Scientist: The surface this nanobody covers is a largely helical patch on a helix-turn-helix DNA binding domain protein, where acidic and hydrophobic side chains lie close together.

The target sequence is: MTVIDIDARRRARDLIEAEADLKSIAYTYGYHSSIQATANGYAATLTELNGRRALTVEPQQSIWDTRDHVMCFLAAQPIPKGFL

The starting nanobody is: EVQLVESGGGLVQAGGSLRLSCAASGSTISNKIMGWYRQAPGKQRVVVASIFRSGSLSYSNSVKGRFTISRDNAKNTVYLQMNSLKPEDTAVYYCWLYSGGGRFYWGQGTQVTVSS

The predicted pose of the binder on its target:
């Protein structure tokens, strides 16, 4: 256990950071968000509070690219009335 | 305070070219997510082109092969080179930046009008 997989620790930290960033801003826009690790990379979904799927991000090799696809989508959305 | 100022819009004939600039102040743009969206009158906002934190580029299908997004970190500026312009490209173009921590910044927009 003295030899730690530095890349695995980095990936775990990155996942935590990316999920927190995504959930914080997606909620401001009125979405539930989810990141899924898959065999083909990291995928994401945004779902409206009424359950309608608003965005599906196909798996990306980098979780940051997955997060960034979501941010590009959100940049073009109007800020929901009543949030903040 | 982060500010984004777009420039380079105007009236152009179909088939022509324009280069939009987005000058940022109050924040460096290296390793930031930046991009462009556009909005035509009475229409929804449409994603055009983006630069990811990684440096990867993303384009909407309607502009692939015609538009090129680029970043000059030394000038703190993002560009959108628009070639082979079509009347359906007519819109107000907005630059945006995501600085992390839930903070987006948008410019005031620059009008692009493509006449047939």

Numbering runs sequentially along each chain, with no antibody scheme. How do the two meet?

Colleague: Everything here, from structures to binding outcomes, is computed rather than measured. The binder's CDR1 and CDR2 lie along the target helix running from Trp64 to Ala76. CDR3 touches that helix too and reaches across to the target's Asp21 and Ile25, while framework residues meet its Ala75 and Ala76. This design is our first baseline.

Scientist: The first design is Ile33Arg + Gly101His. The binder's Ile33, in CDR1, rests against the target's Asp68 and Met71, and Gly101, in CDR3, grazes Asp21. What happens?

Colleague: It is far less likely to bind, by the model, and has no reliable pose. Arginine might seem to suit Asp68, but it could also bury a charge against Met71. With two edits together, neither can be singled out.

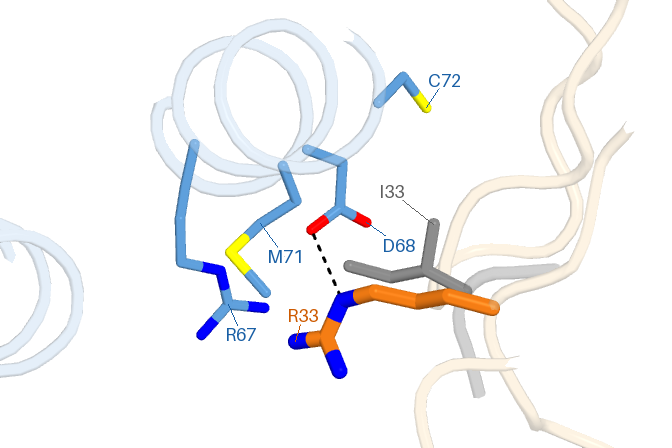
Ile33Arg beside the target's Arg67, Asp68, Met71 and Cys72, with the old side chain gray, the new one orange and target residues blue. Dashes in these pictures mark polar contacts in a single prediction; only those that persist from model to model count as bonds in the text.

Scientist: What about Tyr98Lys + Gly102Tyr, both in CDR3? Tyr98 hydrogen-bonds to the target's Asp21 and lies against Ile25 and Met71. Gly102 only brushes Asp21 and Ile25.

Colleague: The pair is predicted to destabilize the complex severely, leaving no dependable pose. Lysine could pair with Asp21 but lacks the ring's broad packing surface, and a tyrosine at 102 may not have room.

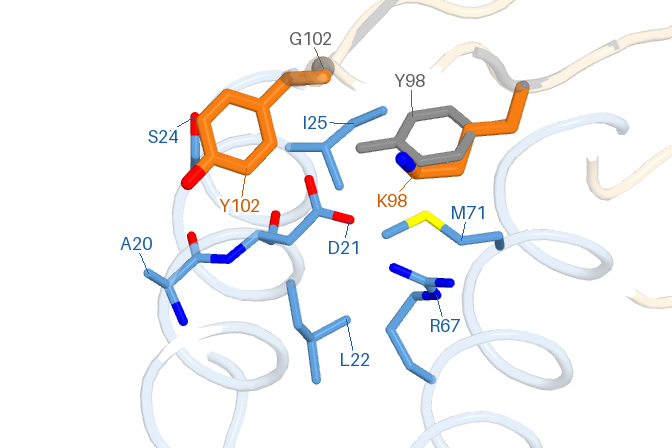
Tyr98Lys + Gly102Tyr laid onto the baseline pose, near the target's Asp21, Ser24, Ile25 and Met71.

Scientist: Ser50, in CDR2, sits against the target's Cys72. How does Ser50Leu fare?

Colleague: Binding becomes much less likely, by the model, which cannot place the binder with confidence. Leucine suits cysteine chemically, so the likely trouble is size: the gap may hold only a small side chain.

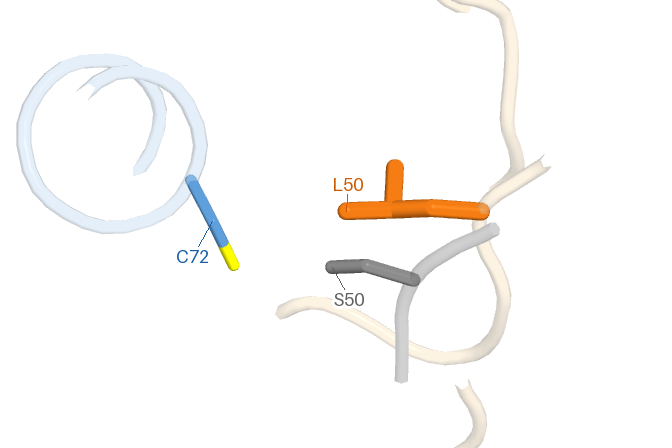
Ser50Leu next to the target's Cys72.

Scientist: And Ser58Phe? That CDR2 serine hardly reaches the target's His69.

Colleague: Predicted stability stays about the same, so the baseline stands. The ring does settle against His69, but this probably lies at the rim of the interface, where extra contact adds little.

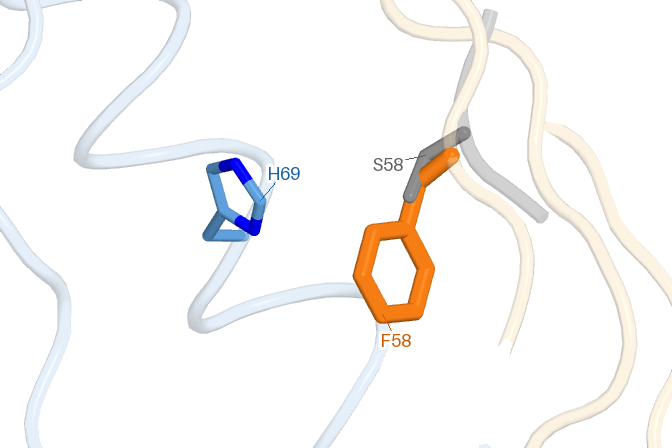
Ser58Phe next to the target's His69.

Scientist: Next is Ser54Pro + Gly101Ala. Ser54, in CDR2, hydrogen-bonds to the target's Asp65, and Gly101 has its glancing contact with Asp21.

Colleague: A large destabilization is predicted, and no clear pose emerges. Proline removes the hydroxyl and constrains the backbone, which could disrupt the loop's hold on Asp65, though the alanine may contribute.

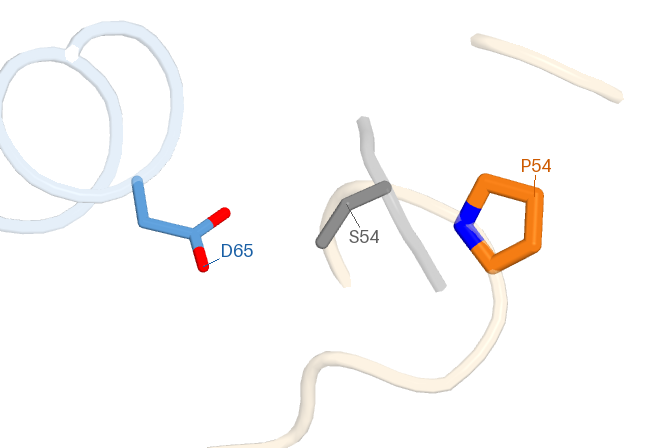
Ser54Pro laid onto the baseline pose, near the target's Asp65.

Scientist: Back at the serine that skims the target's His69, what does Ser58Tyr do?

Colleague: The design is about as likely to bind as the baseline, by the model, and is not kept. Tyrosine leans on His69, while the binder's Phe104 loses contact with the target's Ile25. As with phenylalanine, a ring here seems tolerated without being useful.

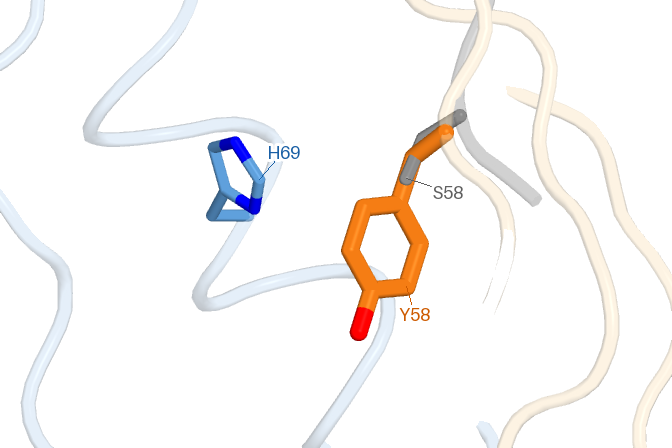
Ser58Tyr next to the target's His69.

Scientist: Phe52, in CDR2, lies across the target's Asp65, Asp68, His69 and Cys72. What comes of Phe52His?

Colleague: That edit is predicted to destabilize the complex. Histidine hydrogen-bonds to both aspartates but gives up His69 and Cys72, and the pose shifts. The binder's Val47 now meets Cys72 and its Arg53 forms a salt bridge with the target's Glu17, while Ser54 loses its bond to Asp65. The new polar contacts apparently cannot replace a hydrophobic ring spanning the helix.

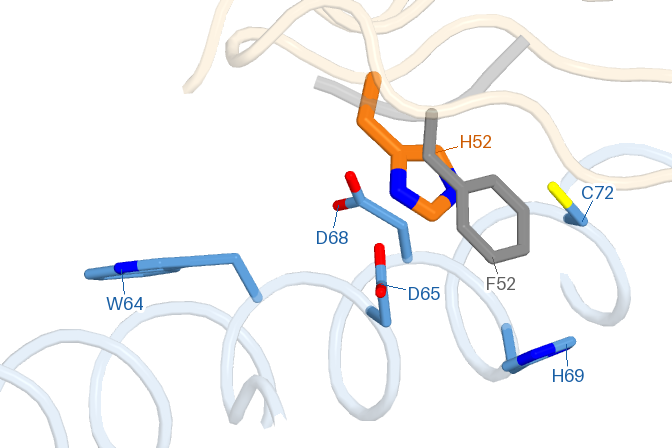
Phe52His among the target's Trp64, Asp65, Asp68, His69 and Cys72.

Scientist: Take Ile33Tyr + Arg53Asp. Ile33 touches the target's Asp68 and Met71. Arg53, in CDR2, rests on Trp64, hydrogen-bonds through its backbone to Asp68, and sits near the like charge of Arg67.

Colleague: By the model, this design is far less likely to bind, and its pose is unresolved. Aspartate removes the repulsion from Arg67 but brings a negative charge near Asp68, and tyrosine may be too bulky at 33. Either could be responsible.

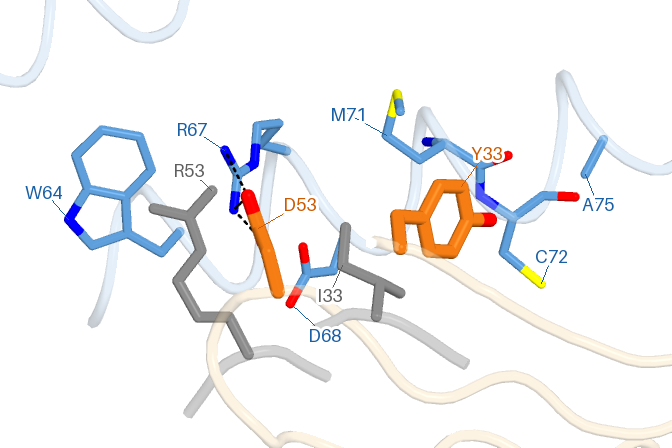
Ile33Tyr + Arg53Asp near the target's Trp64, Arg67, Asp68 and Met71.

Scientist: What about Gly100Leu + Phe104Trp in CDR3? Gly100 has no lasting contact, while Phe104 nestles among the target's Ile25, Met71, Leu74 and Ala75.

Colleague: The complex is predicted to be less stable. Tryptophan keeps Met71, Leu74 and Ala75 but trades Ile25 for packing and a hydrogen bond with the target's Tyr29. The binder's Trp106 loses its hydrogen bond to the Ala75 backbone. The larger ring may fit this hollow poorly, although Leu100 could alter the loop even without a steady contact.

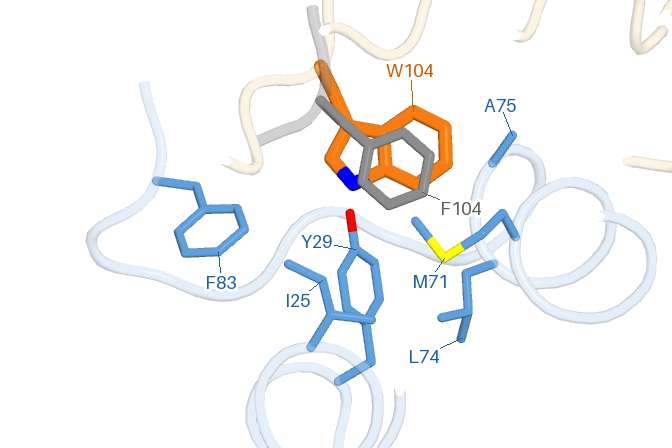
Phe104Trp among the target's Ile25, Tyr29, Met71, Leu74 and Ala75.

Scientist: Then Arg53Ile alone, replacing the arginine that lies on the target's Trp64, near Arg67, with its backbone bonded to Asp68?

Colleague: The model finds binding neither more nor less likely, so the baseline stays. The backbone bond survives, while both the Trp64 contact and the charge repulsion disappear. Those may cancel, or the side chain may simply matter little.

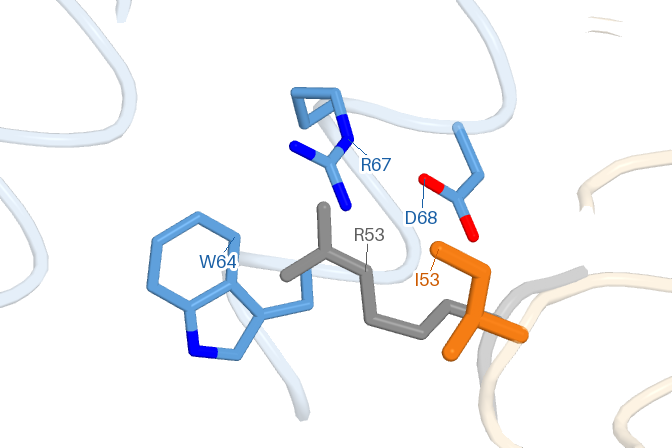
Arg53Ile near the target's Trp64, Arg67 and Asp68.

Scientist: How does Phe104Pro do, replacing the ring set among the target's Ile25, Met71, Leu74 and Ala75?

Colleague: It lowers the predicted stability of the complex. Proline leaves those contacts behind and only grazes Tyr29. In the binder's framework, Tyr37 gains a hydrogen bond to the Cys72 backbone, but Arg45 loses Ala76 and Trp106 its bond to Ala75. Emptying the hydrophobic hollow is the likely cost.

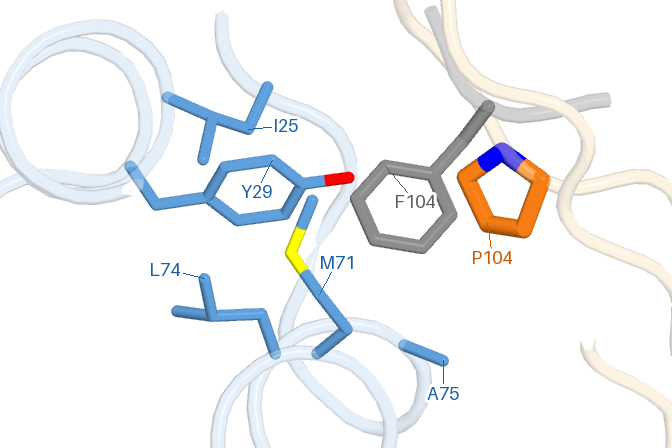
Phe104Pro near the target's Ile25, Tyr29, Met71, Leu74 and Ala75.

Scientist: Now Phe52Trp + Gly101Leu. Phe52 covers the target's Asp65, Asp68, His69 and Cys72, and Gly101 just reaches Asp21.

Colleague: This design is more likely to bind, by the model, and becomes the baseline with both edits. Tryptophan covers the same residues, perhaps more fully, and leucine still only skims Asp21. The binder's Tyr37 loses Ala76, and Trp106 loses its bond to Ala75, so that bond seems dispensable. The contacts do not explain the gain or show which edit supplies it.

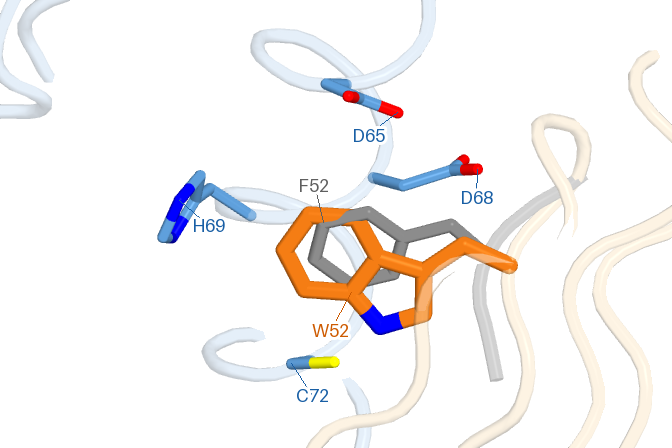
Phe52Trp over the target's Asp65, Asp68, His69 and Cys72.

Scientist: On that baseline, what does Tyr98Arg + Phe104Ala do? Tyr98 bonds to the target's Asp21 and touches Ile25 and Met71. Phe104 contacts Ile25, Tyr29, Met71, Leu74 and Ala75.

Colleague: It is predicted to destabilize the complex greatly, with no trustworthy pose. Removing both rings probably strips CDR3 of much of its hydrophobic contact, which a possible salt bridge to Asp21 would not replace.

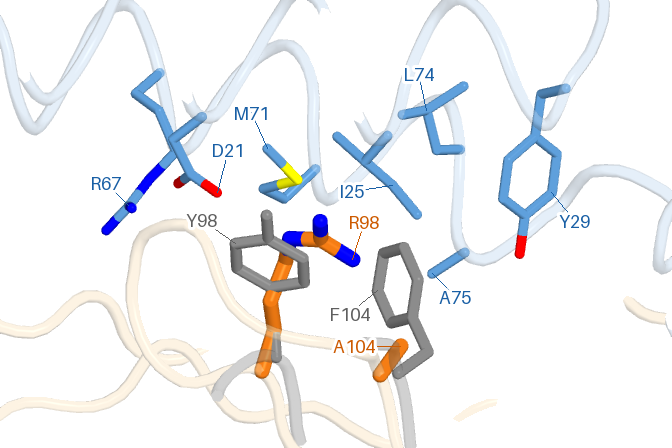
Tyr98Arg + Phe104Ala laid onto the baseline pose, near the target's Asp21, Ile25, Met71, Leu74 and Ala75.

Scientist: Ser50 now touches the target's Cys72 only lightly. What about Ser50Phe?

Colleague: The design is much less likely to bind, by the model, and finds no settled pose. Together with the leucine result, this suggests that a light contact need not mean spare room.

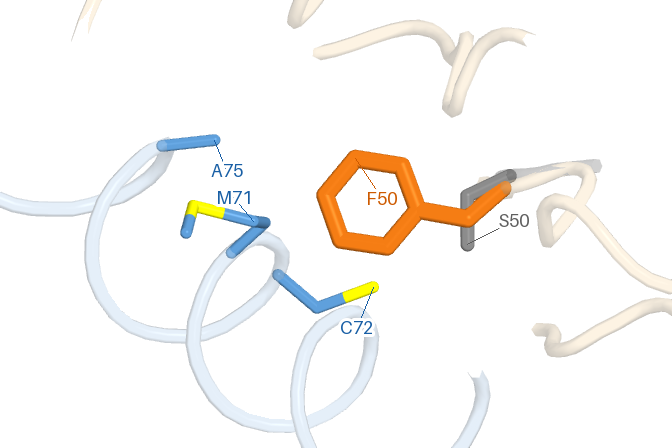
Ser50Phe laid onto the baseline pose, near the target's Met71, Cys72 and Ala75.

Scientist: And Ile33Leu, at the position resting on the target's Asp68 and Met71?

Colleague: That edit is predicted to stabilize the complex, and it joins the baseline. Leucine keeps both contacts and adds Cys72. The binder's Gly102 gains a backbone hydrogen bond to the target's Ser24, while Tyr98 loses Ile25. Leucine has the same size as isoleucine but branches farther from the backbone, which probably fits this surface better.

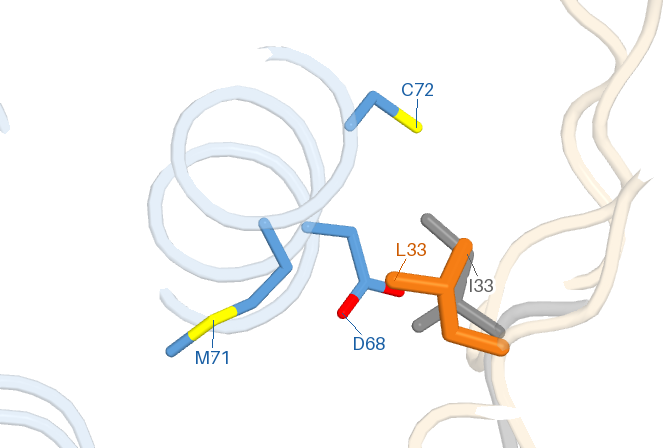
Ile33Leu against the target's Asp68, Met71 and Cys72.

Scientist: Next comes Trp52Phe + Ser58Lys. Trp52 spans the target's Asp65, Asp68, His69 and Cys72, and Ser58 now has no persistent contact.

Colleague: Predicted stability is essentially unchanged, so the baseline keeps Trp52 and Ser58. Phenylalanine covers the same residues, lysine reaches His69, and the binder's Leu33 loses Cys72. Either ring seems to serve at 52, unless the lysine masks a small loss.

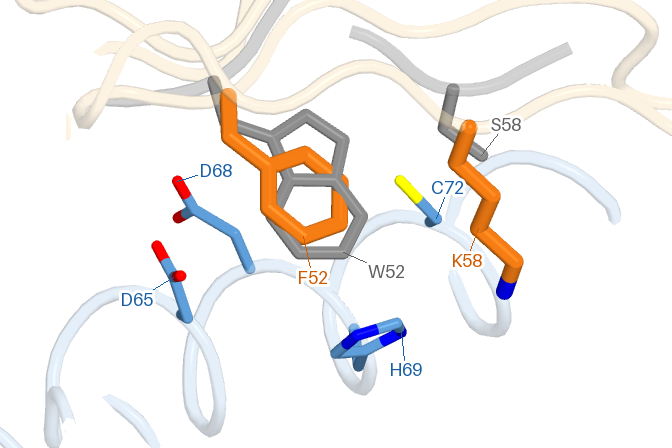
Trp52Phe + Ser58Lys near the target's Asp65, Asp68, His69 and Cys72.

Scientist: What about Arg53Ser + Tyr98His? Arg53 still meets the target's Trp64 and Asp68, close to Arg67. Tyr98 hydrogen-bonds to Asp21 and now lies against Arg67 and Met71.

Colleague: Binding is far less likely, by the model. Serine loses Trp64 but keeps the backbone bond to Asp68 and adds another hydrogen bond to it. Histidine retains Arg67 and Met71 but loses Asp21. Since isoleucine is tolerated at 53, the loss at 98 is the stronger suspect, though it is not isolated.

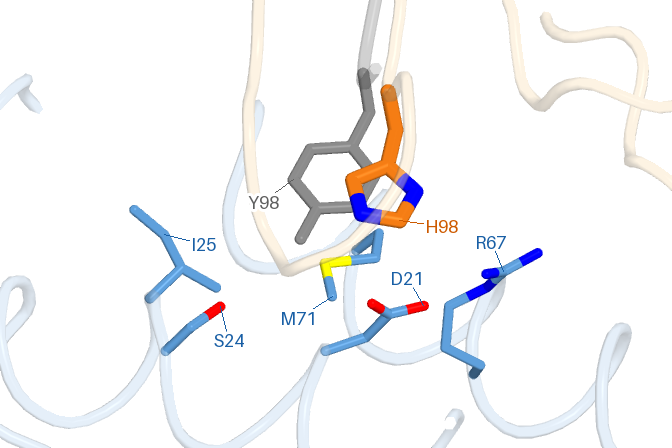
Tyr98His near the target's Asp21, Ile25, Arg67 and Met71.

Scientist: And Ser50Arg + Trp96Phe? Ser50 brushes the target's Cys72, and Trp96, in CDR3, presses on Cys72 and Ala75.

Colleague: The prediction is a sharply destabilized complex without a convincing pose. Arginine may crowd position 50, as leucine and phenylalanine appear to, so this says little about the smaller ring at 96.

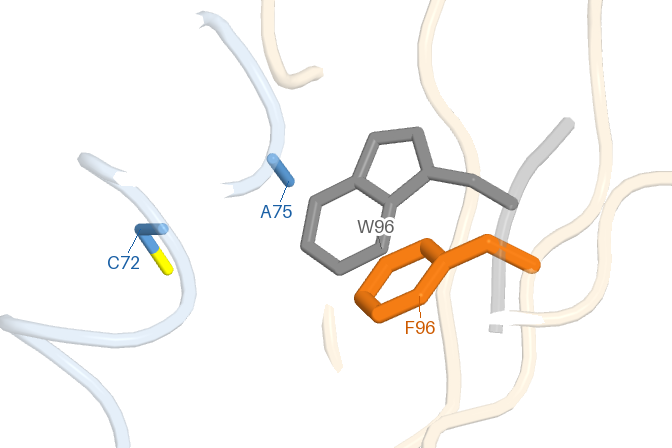
Trp96Phe beside the target's Cys72 and Ala75.

Scientist: Which design comes out best overall?

Colleague: The one carrying Ile33Leu + Phe52Trp + Gly101Leu. It is far more likely to bind than the starting design, by the model, although its predicted interface is only moderately confident. In it, the backbones of Leu101 and Gly102 hydrogen-bond to the target's Asp21 and Ser24, respectively.

Its sequence is: EVQLVESGGGLVQAGGSLRLSCAASGSTISNKLMGWYRQAPGKQRVVVASIWRSGSLSYSNSVKGRFTISRDNAKNTVYLQMNSLKPEDTAVYYCWLYSGLGRFYWGQGTQVTVSS

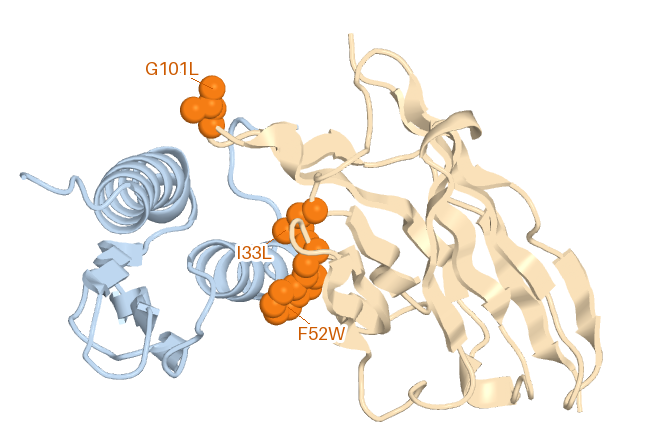
The whole final complex, with the target pale blue, the binder pale orange and the side chains that differ from the start as orange spheres.

Scientist: So what does this target want from a binder?

Colleague: The predictions favor close hydrophobic packing around the target's Met71, Cys72 and Ala75, flanked by hydrogen bonds to its aspartates. On the binder, that means leucine at 33, tryptophan or phenylalanine at 52, and phenylalanine in the hollow reached from 104. They also favor keeping Tyr98 bonded to the target's Asp21, Ser54 bonded to Asp65, and Trp96 against Cys72 and Ala75, although those positions change only alongside other edits. Leu101 belongs to the best design, but its own share is unknown.

Positions 53 and 58 look more forgiving, with no predicted gain from the edits tried there. The predictions argue against bulky side chains at 50, proline at 104, and trading the interface's hydrophobic side chains for polar or charged ones just because an aspartate is nearby.